Designing a nanobody against a cystatin domain

The target is a cystatin domain-containing protein, and the chain shown may be just one domain of it. The binder is a nanobody of 115 residues.

Target sequence: MAGGWNLKEISSKLPEDVEKGFKEVTQHLVGASYEPVLYAGSQVVAGFNYMIICKQILSDKDATEHLVKLVINVFNEKWSIVDIDEIV

Starting nanobody: EVQLVESGGGLVQAGESLRLSCAASGSISSANFVGWYRQPPGKQREGVAAIINNGAAFYAESVKGRFAISKANAKNTVYLQMNSLRPEDTAVYYCKVYISGRSYWGQGTQVTVSS

Co-folded model of the target and the binder:
Amino acid sequence: MAGGWNLKEISSKLPEDVEKGFKEVTQHLVGASYEPVLYAGSQVVAGFNYMIICKQILSDKDATEHLVKLVINVFNEKWSIVDIDEIV
Amino acid sequence: EVQLVESGGGLVQAGESLRLSCAASGSISSANFVGWYRQPPGKQREGVAAIINNGAAFYAESVKGRFAISKANAKNTVYLQMNSLRPEDTAVYYCKVYISGRSYWGQGTQVTVSS
């Protein structure tokens, strides 16, 4: 079932396993922190992709904020970032 | 497949208001987000405002307090109310709908703020 996003589970709260993966992949990023705002869906791939809309807070002097779309993947219990796209 | 058509642009004086509309050819109620983007002359396209699926709205810092995004699901229409316009708001404004992993864009409407 590759290629289709499942959007029936849209929620303001991340599923527990997705939240763990989100923390694992975002806590090592340099230059910004990420706060989940909306869990926007999942996609079956080699593993799963998860779409999370986040507030991105840059580590610059102004603490610049952006709204971003983050896609993370889990495959063989390993989490990685697929994509980060700025929304605003 | 969703088609988007922006309207409401034009030439106005600084300090005036405009309201942009974006009519969608299909339902936008299930969109992950809808938003407005602008491309100032000679610059890259930048995000202005977005509404995510739960109804929360987000704005670029440069427009906070002056612009308001809204969505009328029954009309499949996204709006941008632009108040206290400034010359630096001059740009082509585009509507975007992100749905089912795909971005759909309108063709844009010109906003020009003089003086």

The site lies mostly on the target's strands, where Leu38, Ala40, Met51, Ile53, Leu67 and Ile87 make a largely hydrophobic surface, bordered by loop residues such as Leu7 and Ile10. Numbering runs sequentially along each chain, with no antibody scheme. All structures and binding changes here are computer predictions, and none has been tested at the bench. Each round makes a swap in the nanobody and compares it with the reference, the best design up to that point.

1. Ile52Thr changes a CDR2 residue that rests against the target's Leu38 and Ile53. The swap is predicted to strengthen binding greatly and becomes the reference. Thr52 keeps only Ile53, but other nanobody residues gain: Asn32 now packs against the target's Ala40, Phe33 against Ile53 and Asn53 against Leu38. The bulkier isoleucine probably held these loops slightly off the surface.

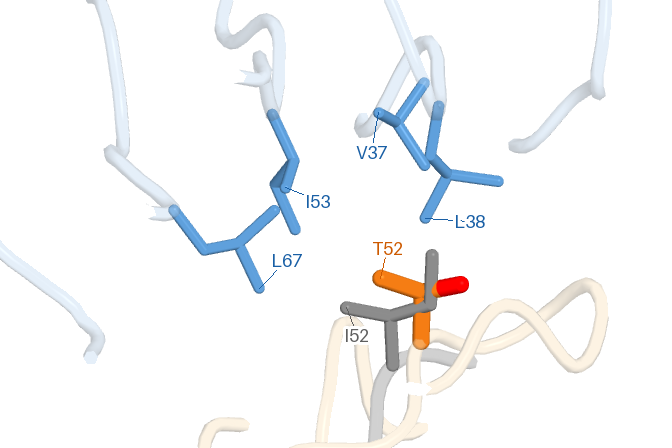
Ile52Thr with the target's Val37, Leu38, Ile53 and Leu67, showing the old side chain in gray, the new one in orange and target residues in blue. Dashes in these pictures mark polar contacts in a single prediction; the text counts only contacts that most of the models share.

2. Ser30Gly removes a CDR1 side chain that only grazes the target's Ile10. Computed binding goes down sharply, and the serine stays. The variant has no reliable docking position. So faint a contact hardly accounts for that; glycine's extra backbone freedom may loosen CDR1.

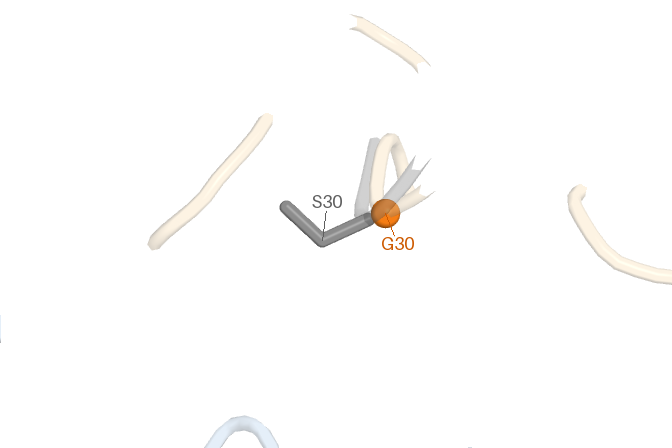
Ser30Gly, overlaid on the earlier design's pose, with no target residue near enough to draw.

3. Val34Ala trims a CDR1 residue that has no consistent contact with the target. The variant ranks far lower and is dropped. It cannot be placed on the target with confidence, which the contacts do not explain. This position usually points into a nanobody's core, so the valine may support the loop from beneath.

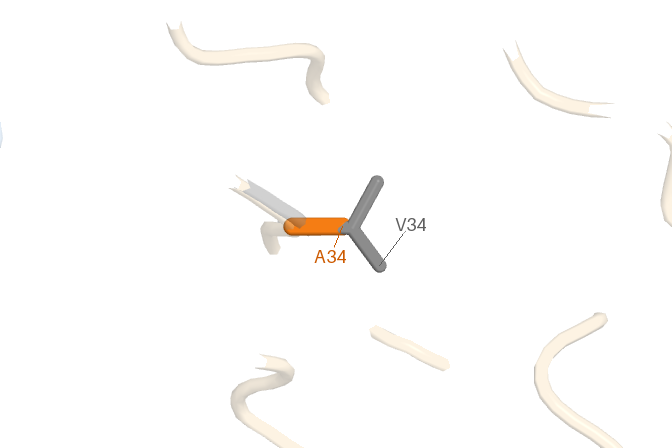
Val34Ala, overlaid on the earlier design's pose, with no target residue in range.

4. Ala50Gly takes a methyl group from the base of CDR2, where it brushes the target's Leu67, Ile87 and Val88. This is predicted to impair binding severely, so alanine is retained. No convincing complex emerges. The methyl may fill a small hydrophobic gap, and glycine may also destabilize the strand that carries it.

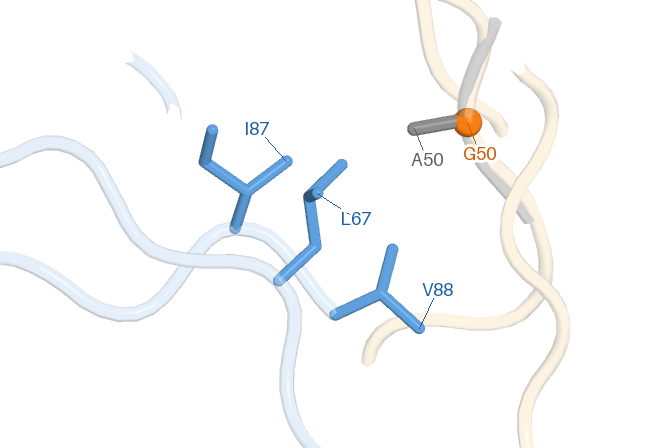
Ala50Gly on the earlier design's pose, with the target's Leu67, Ile87 and Val88.

5. Tyr59Asn replaces an aromatic CDR2 residue that lies just within reach of the target's Val88. The design ranks higher, and the reference now carries Ile52Thr/Tyr59Asn. Asn59 makes the same marginal contact, so the contacts leave the gain unexplained. An indirect effect on how CDR2 sits is possible.

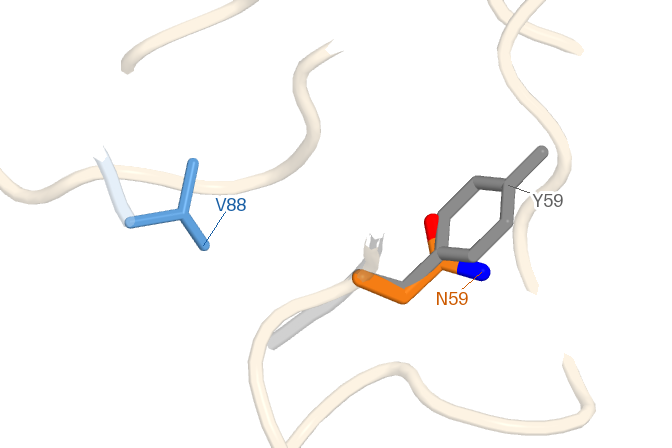
Tyr59Asn beside the target's Val88.

6. Asn53Ser shortens a CDR2 side chain that packs against the target's Ile10 and Leu38. Computed binding goes down, and the swap is not kept. Serine only skims those residues. Although asparagine is polar, its value here seems to be that it reaches far enough to cover them.

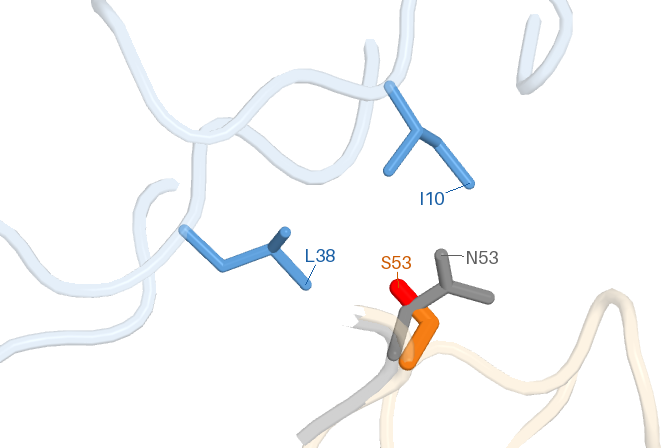
Asn53Ser with the target's Ile10 and Leu38.

7. Phe58Tyr adds a hydroxyl to a CDR2 ring that, in the reference, nestles among the target's Lys55, Glu65, His66, Leu67 and Val88. The change is predicted to weaken binding greatly and is set aside. Tyr58 keeps Leu67 and picks up Val37 but leaves the rest, while the nanobody's Thr52 loses the target's Ile53. The niche probably cannot accommodate the hydroxyl, forcing the ring elsewhere.

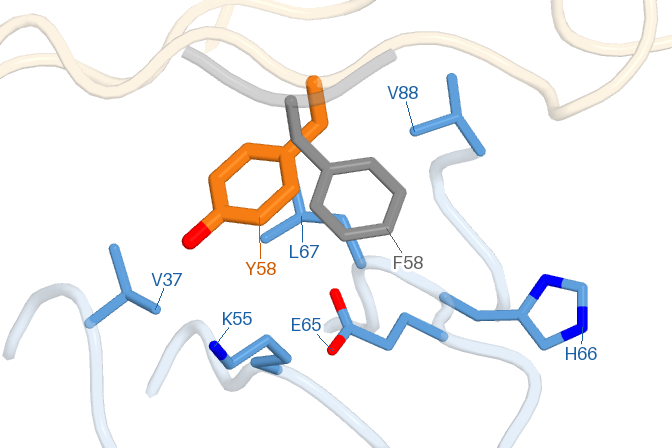
Phe58Tyr with the target's Val37, Lys55, Glu65, His66, Leu67 and Val88.

8. Tyr98Gly strips out a CDR3 ring that lies against the target's Met51 and Lys69. The variant ranks much lower, leaving the reference unchanged. Its placement on the target becomes uncertain. An aromatic ring suits methionine and the aliphatic stem of lysine, and glycine likely forfeits that packing while making the loop floppier.

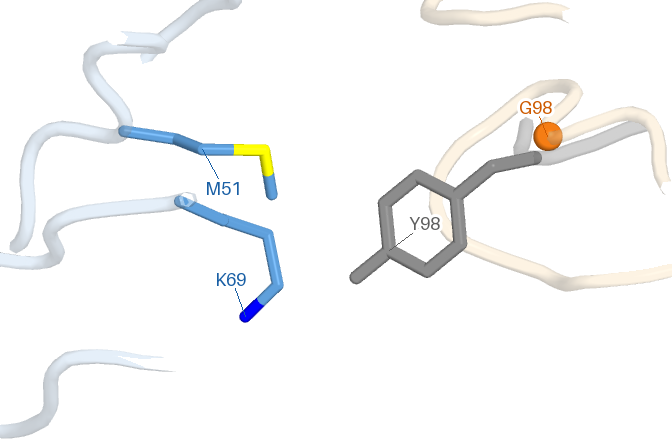
Tyr98Gly on the earlier design's pose, with the target's Met51 and Lys69.

9. Gly101Arg puts a long, charged side chain at a CDR3 position in glancing contact with the target's Trp5 and Met51. Computed binding goes down steeply, so glycine remains. The nanobody shifts, and Arg101 finds no lasting partner. Its Asn32 loses both the packing on the target's Ala40 and a hydrogen bond to that residue's backbone, and its Phe33 leaves Ile53. The original pose may lack room for arginine, or the turn may need glycine's backbone angles.

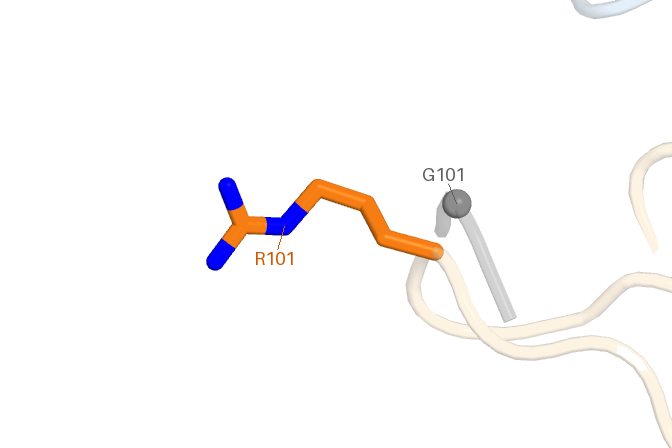
Gly101Arg, with the old binder overlaid on the new pose and no target residue near enough to draw.

10. Ser100Ala removes a hydroxyl from a CDR3 residue at the fringe of the target's Trp5 and Leu7. Predicted binding is essentially unchanged, and the reference stands. Ala100 does pack against Leu7, but this small peripheral contact apparently adds little.

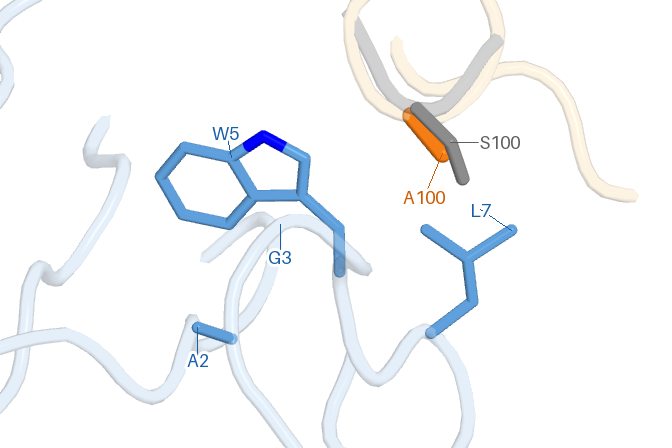
Ser100Ala with the target's Ala2, Gly3, Trp5 and Leu7.

11. Ser30Trp places a large ring where the CDR1 serine lightly touches the target's Leu7 and Ile10. The design ranks about level and is not carried forward. Trp30 settles against Leu7, while the nanobody's Asn32 loses its hydrogen bond to Ala40; the two effects may cancel. Taken with round 2, this suggests that the position tolerates bulk better than flexibility.

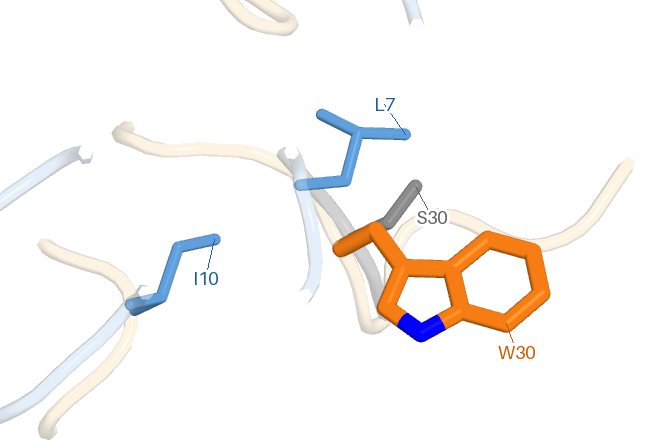
Ser30Trp with the target's Leu7 and Ile10.

12. Phe58Arg offers a positive charge in place of the ring held among the target's Lys55, Glu65, His66, Leu67 and Val88. The swap is predicted to impair binding heavily and is discarded. No dependable pose is found. Glu65 might seem a natural partner, but Lys55 is also close, and arginine is probably a poor substitute for a nonpolar ring against Leu67 and Val88.

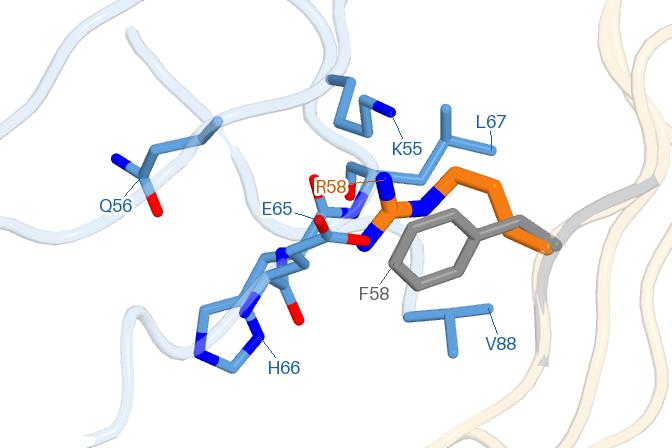
Phe58Arg on the earlier design's pose, with the target's Lys55, Gln56, Glu65, His66, Leu67 and Val88.

13. Phe58Ile fills the same niche, around the target's Leu67, with a branched aliphatic side chain. It ranks far lower, and phenylalanine stays. Here too the docking is uncertain, so hydrophobicity alone appears insufficient. Together, the variants at this position point to a need for a flat ring with no polar tip.

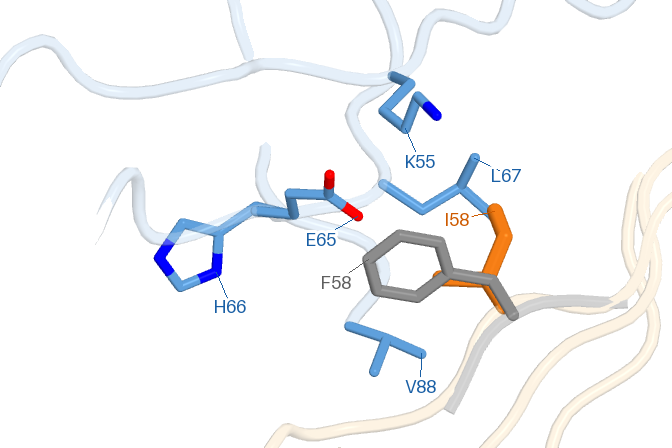
Phe58Ile on the earlier design's pose, with the target's Lys55, Glu65, His66, Leu67 and Val88.

14. Asn32Val replaces the CDR1 amide that packs on the target's Ala40 and hydrogen-bonds to its backbone. The swap is predicted to improve binding and joins the reference. Val32 cannot make that bond, but it packs against both Ala40 and Ile53. The nanobody's Phe33 and Thr52 give up Ile53, while its framework Tyr37 gains packing on Ile87. A nonpolar fit seems to be worth more on this patch than the hydrogen bond was.

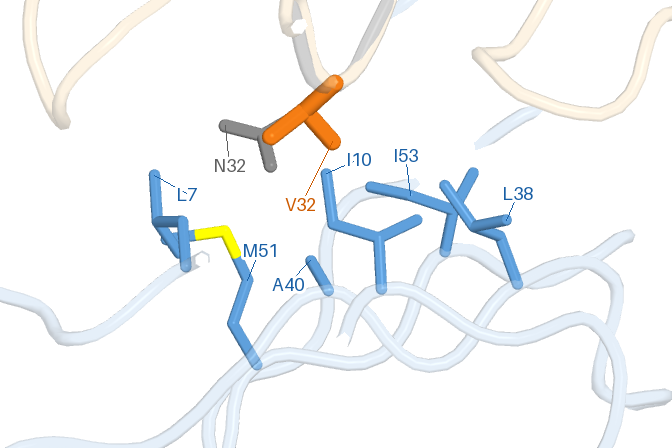
Asn32Val with the target's Leu7, Ile10, Leu38, Ala40, Met51 and Ile53.

15. Ser100Thr adds a methyl group to the CDR3 serine, which now just brushes the target's Leu7. Computed binding holds steady, and the serine is kept. Threonine touches Leu7 just as lightly. As with alanine, a small change at this edge seems to matter little.

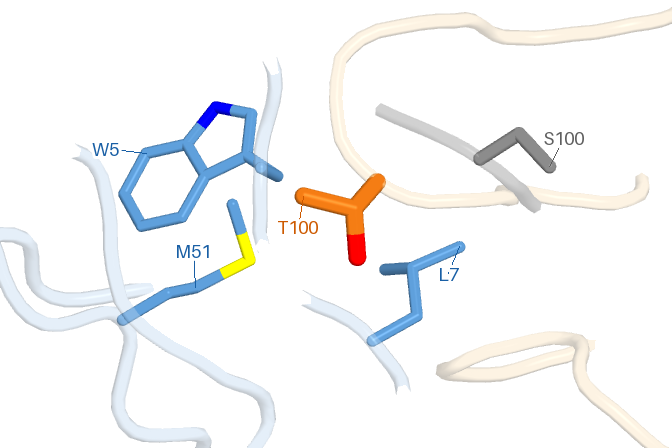
Ser100Thr with the target's Trp5, Leu7 and Met51.

16. Ala50Met lengthens the small CDR2 side chain that sits close to the target's Leu67, Ile87 and Val88. The variant ranks lower and is not adopted. Met50 packs against Ile87 and Val88, but the nanobody's Tyr37 loses its packing on Ile87. Methionine likely crowds out a useful neighbor, and with glycine also unfavorable, alanine looks well sized for the space.

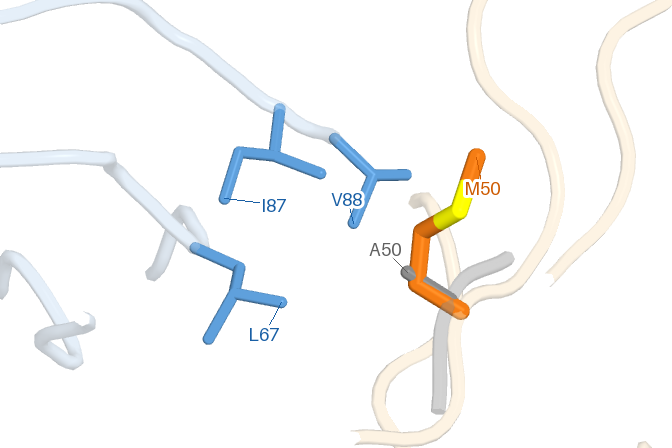
Ala50Met with the target's Leu67, Ile87 and Val88.

The best design is the one from round 14, Asn32Val/Ile52Thr/Tyr59Asn. It ranks far higher than the starting nanobody, and its interface is predicted with confidence.

Final nanobody: EVQLVESGGGLVQAGESLRLSCAASGSISSAVFVGWYRQPPGKQREGVAAITNNGAAFNAESVKGRFAISKANAKNTVYLQMNSLRPEDTAVYYCKVYISGRSYWGQGTQVTVSS

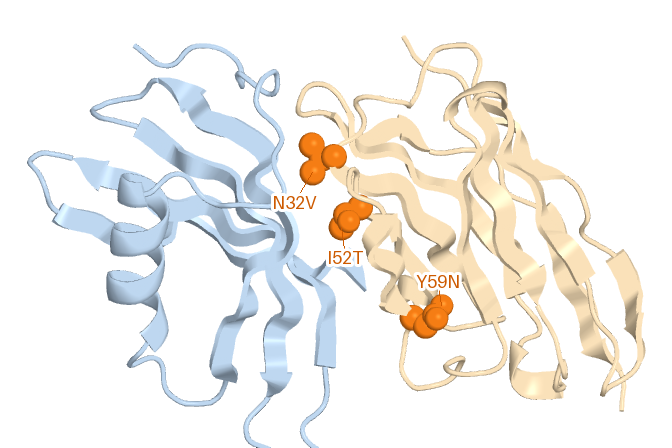
The whole final complex, with the target in pale blue, the binder in pale orange and side chains that differ from the start as orange spheres.

For this target, the predictions favor closely fitted side chains over a mostly hydrophobic surface. The nanobody needs its aromatic anchors: Phe58 in the niche around the target's Leu67 and Val88, and Tyr98 against Met51 and Lys69. Position 32 does well with a compact nonpolar residue facing Ala40 and Ile53. Position 52 prefers threonine, which ends up against Val37, to the larger isoleucine, and position 53 needs asparagine's reach to meet Ile10 and Leu38. Asn59 is favored too, for unclear reasons.

Other modelled contacts are never probed by a swap. The nanobody's Phe33 and Tyr37 pack on the target's Ile87, with Tyr37 also hydrogen-bonding to its backbone. Asn54 rests on the target's Leu38 and hydrogen-bonds to Ser12 and the Val37 backbone, while framework Lys64 forms a salt bridge with the target's Glu65.

On the nanobody, the predictions argue against glycine at 30, 50 or 98, trimming Val34, methionine at 50, arginine at 101, and replacing Phe58, even with tyrosine. Extra packing on the target's Leu7 from position 30 or 100 brings no computed gain.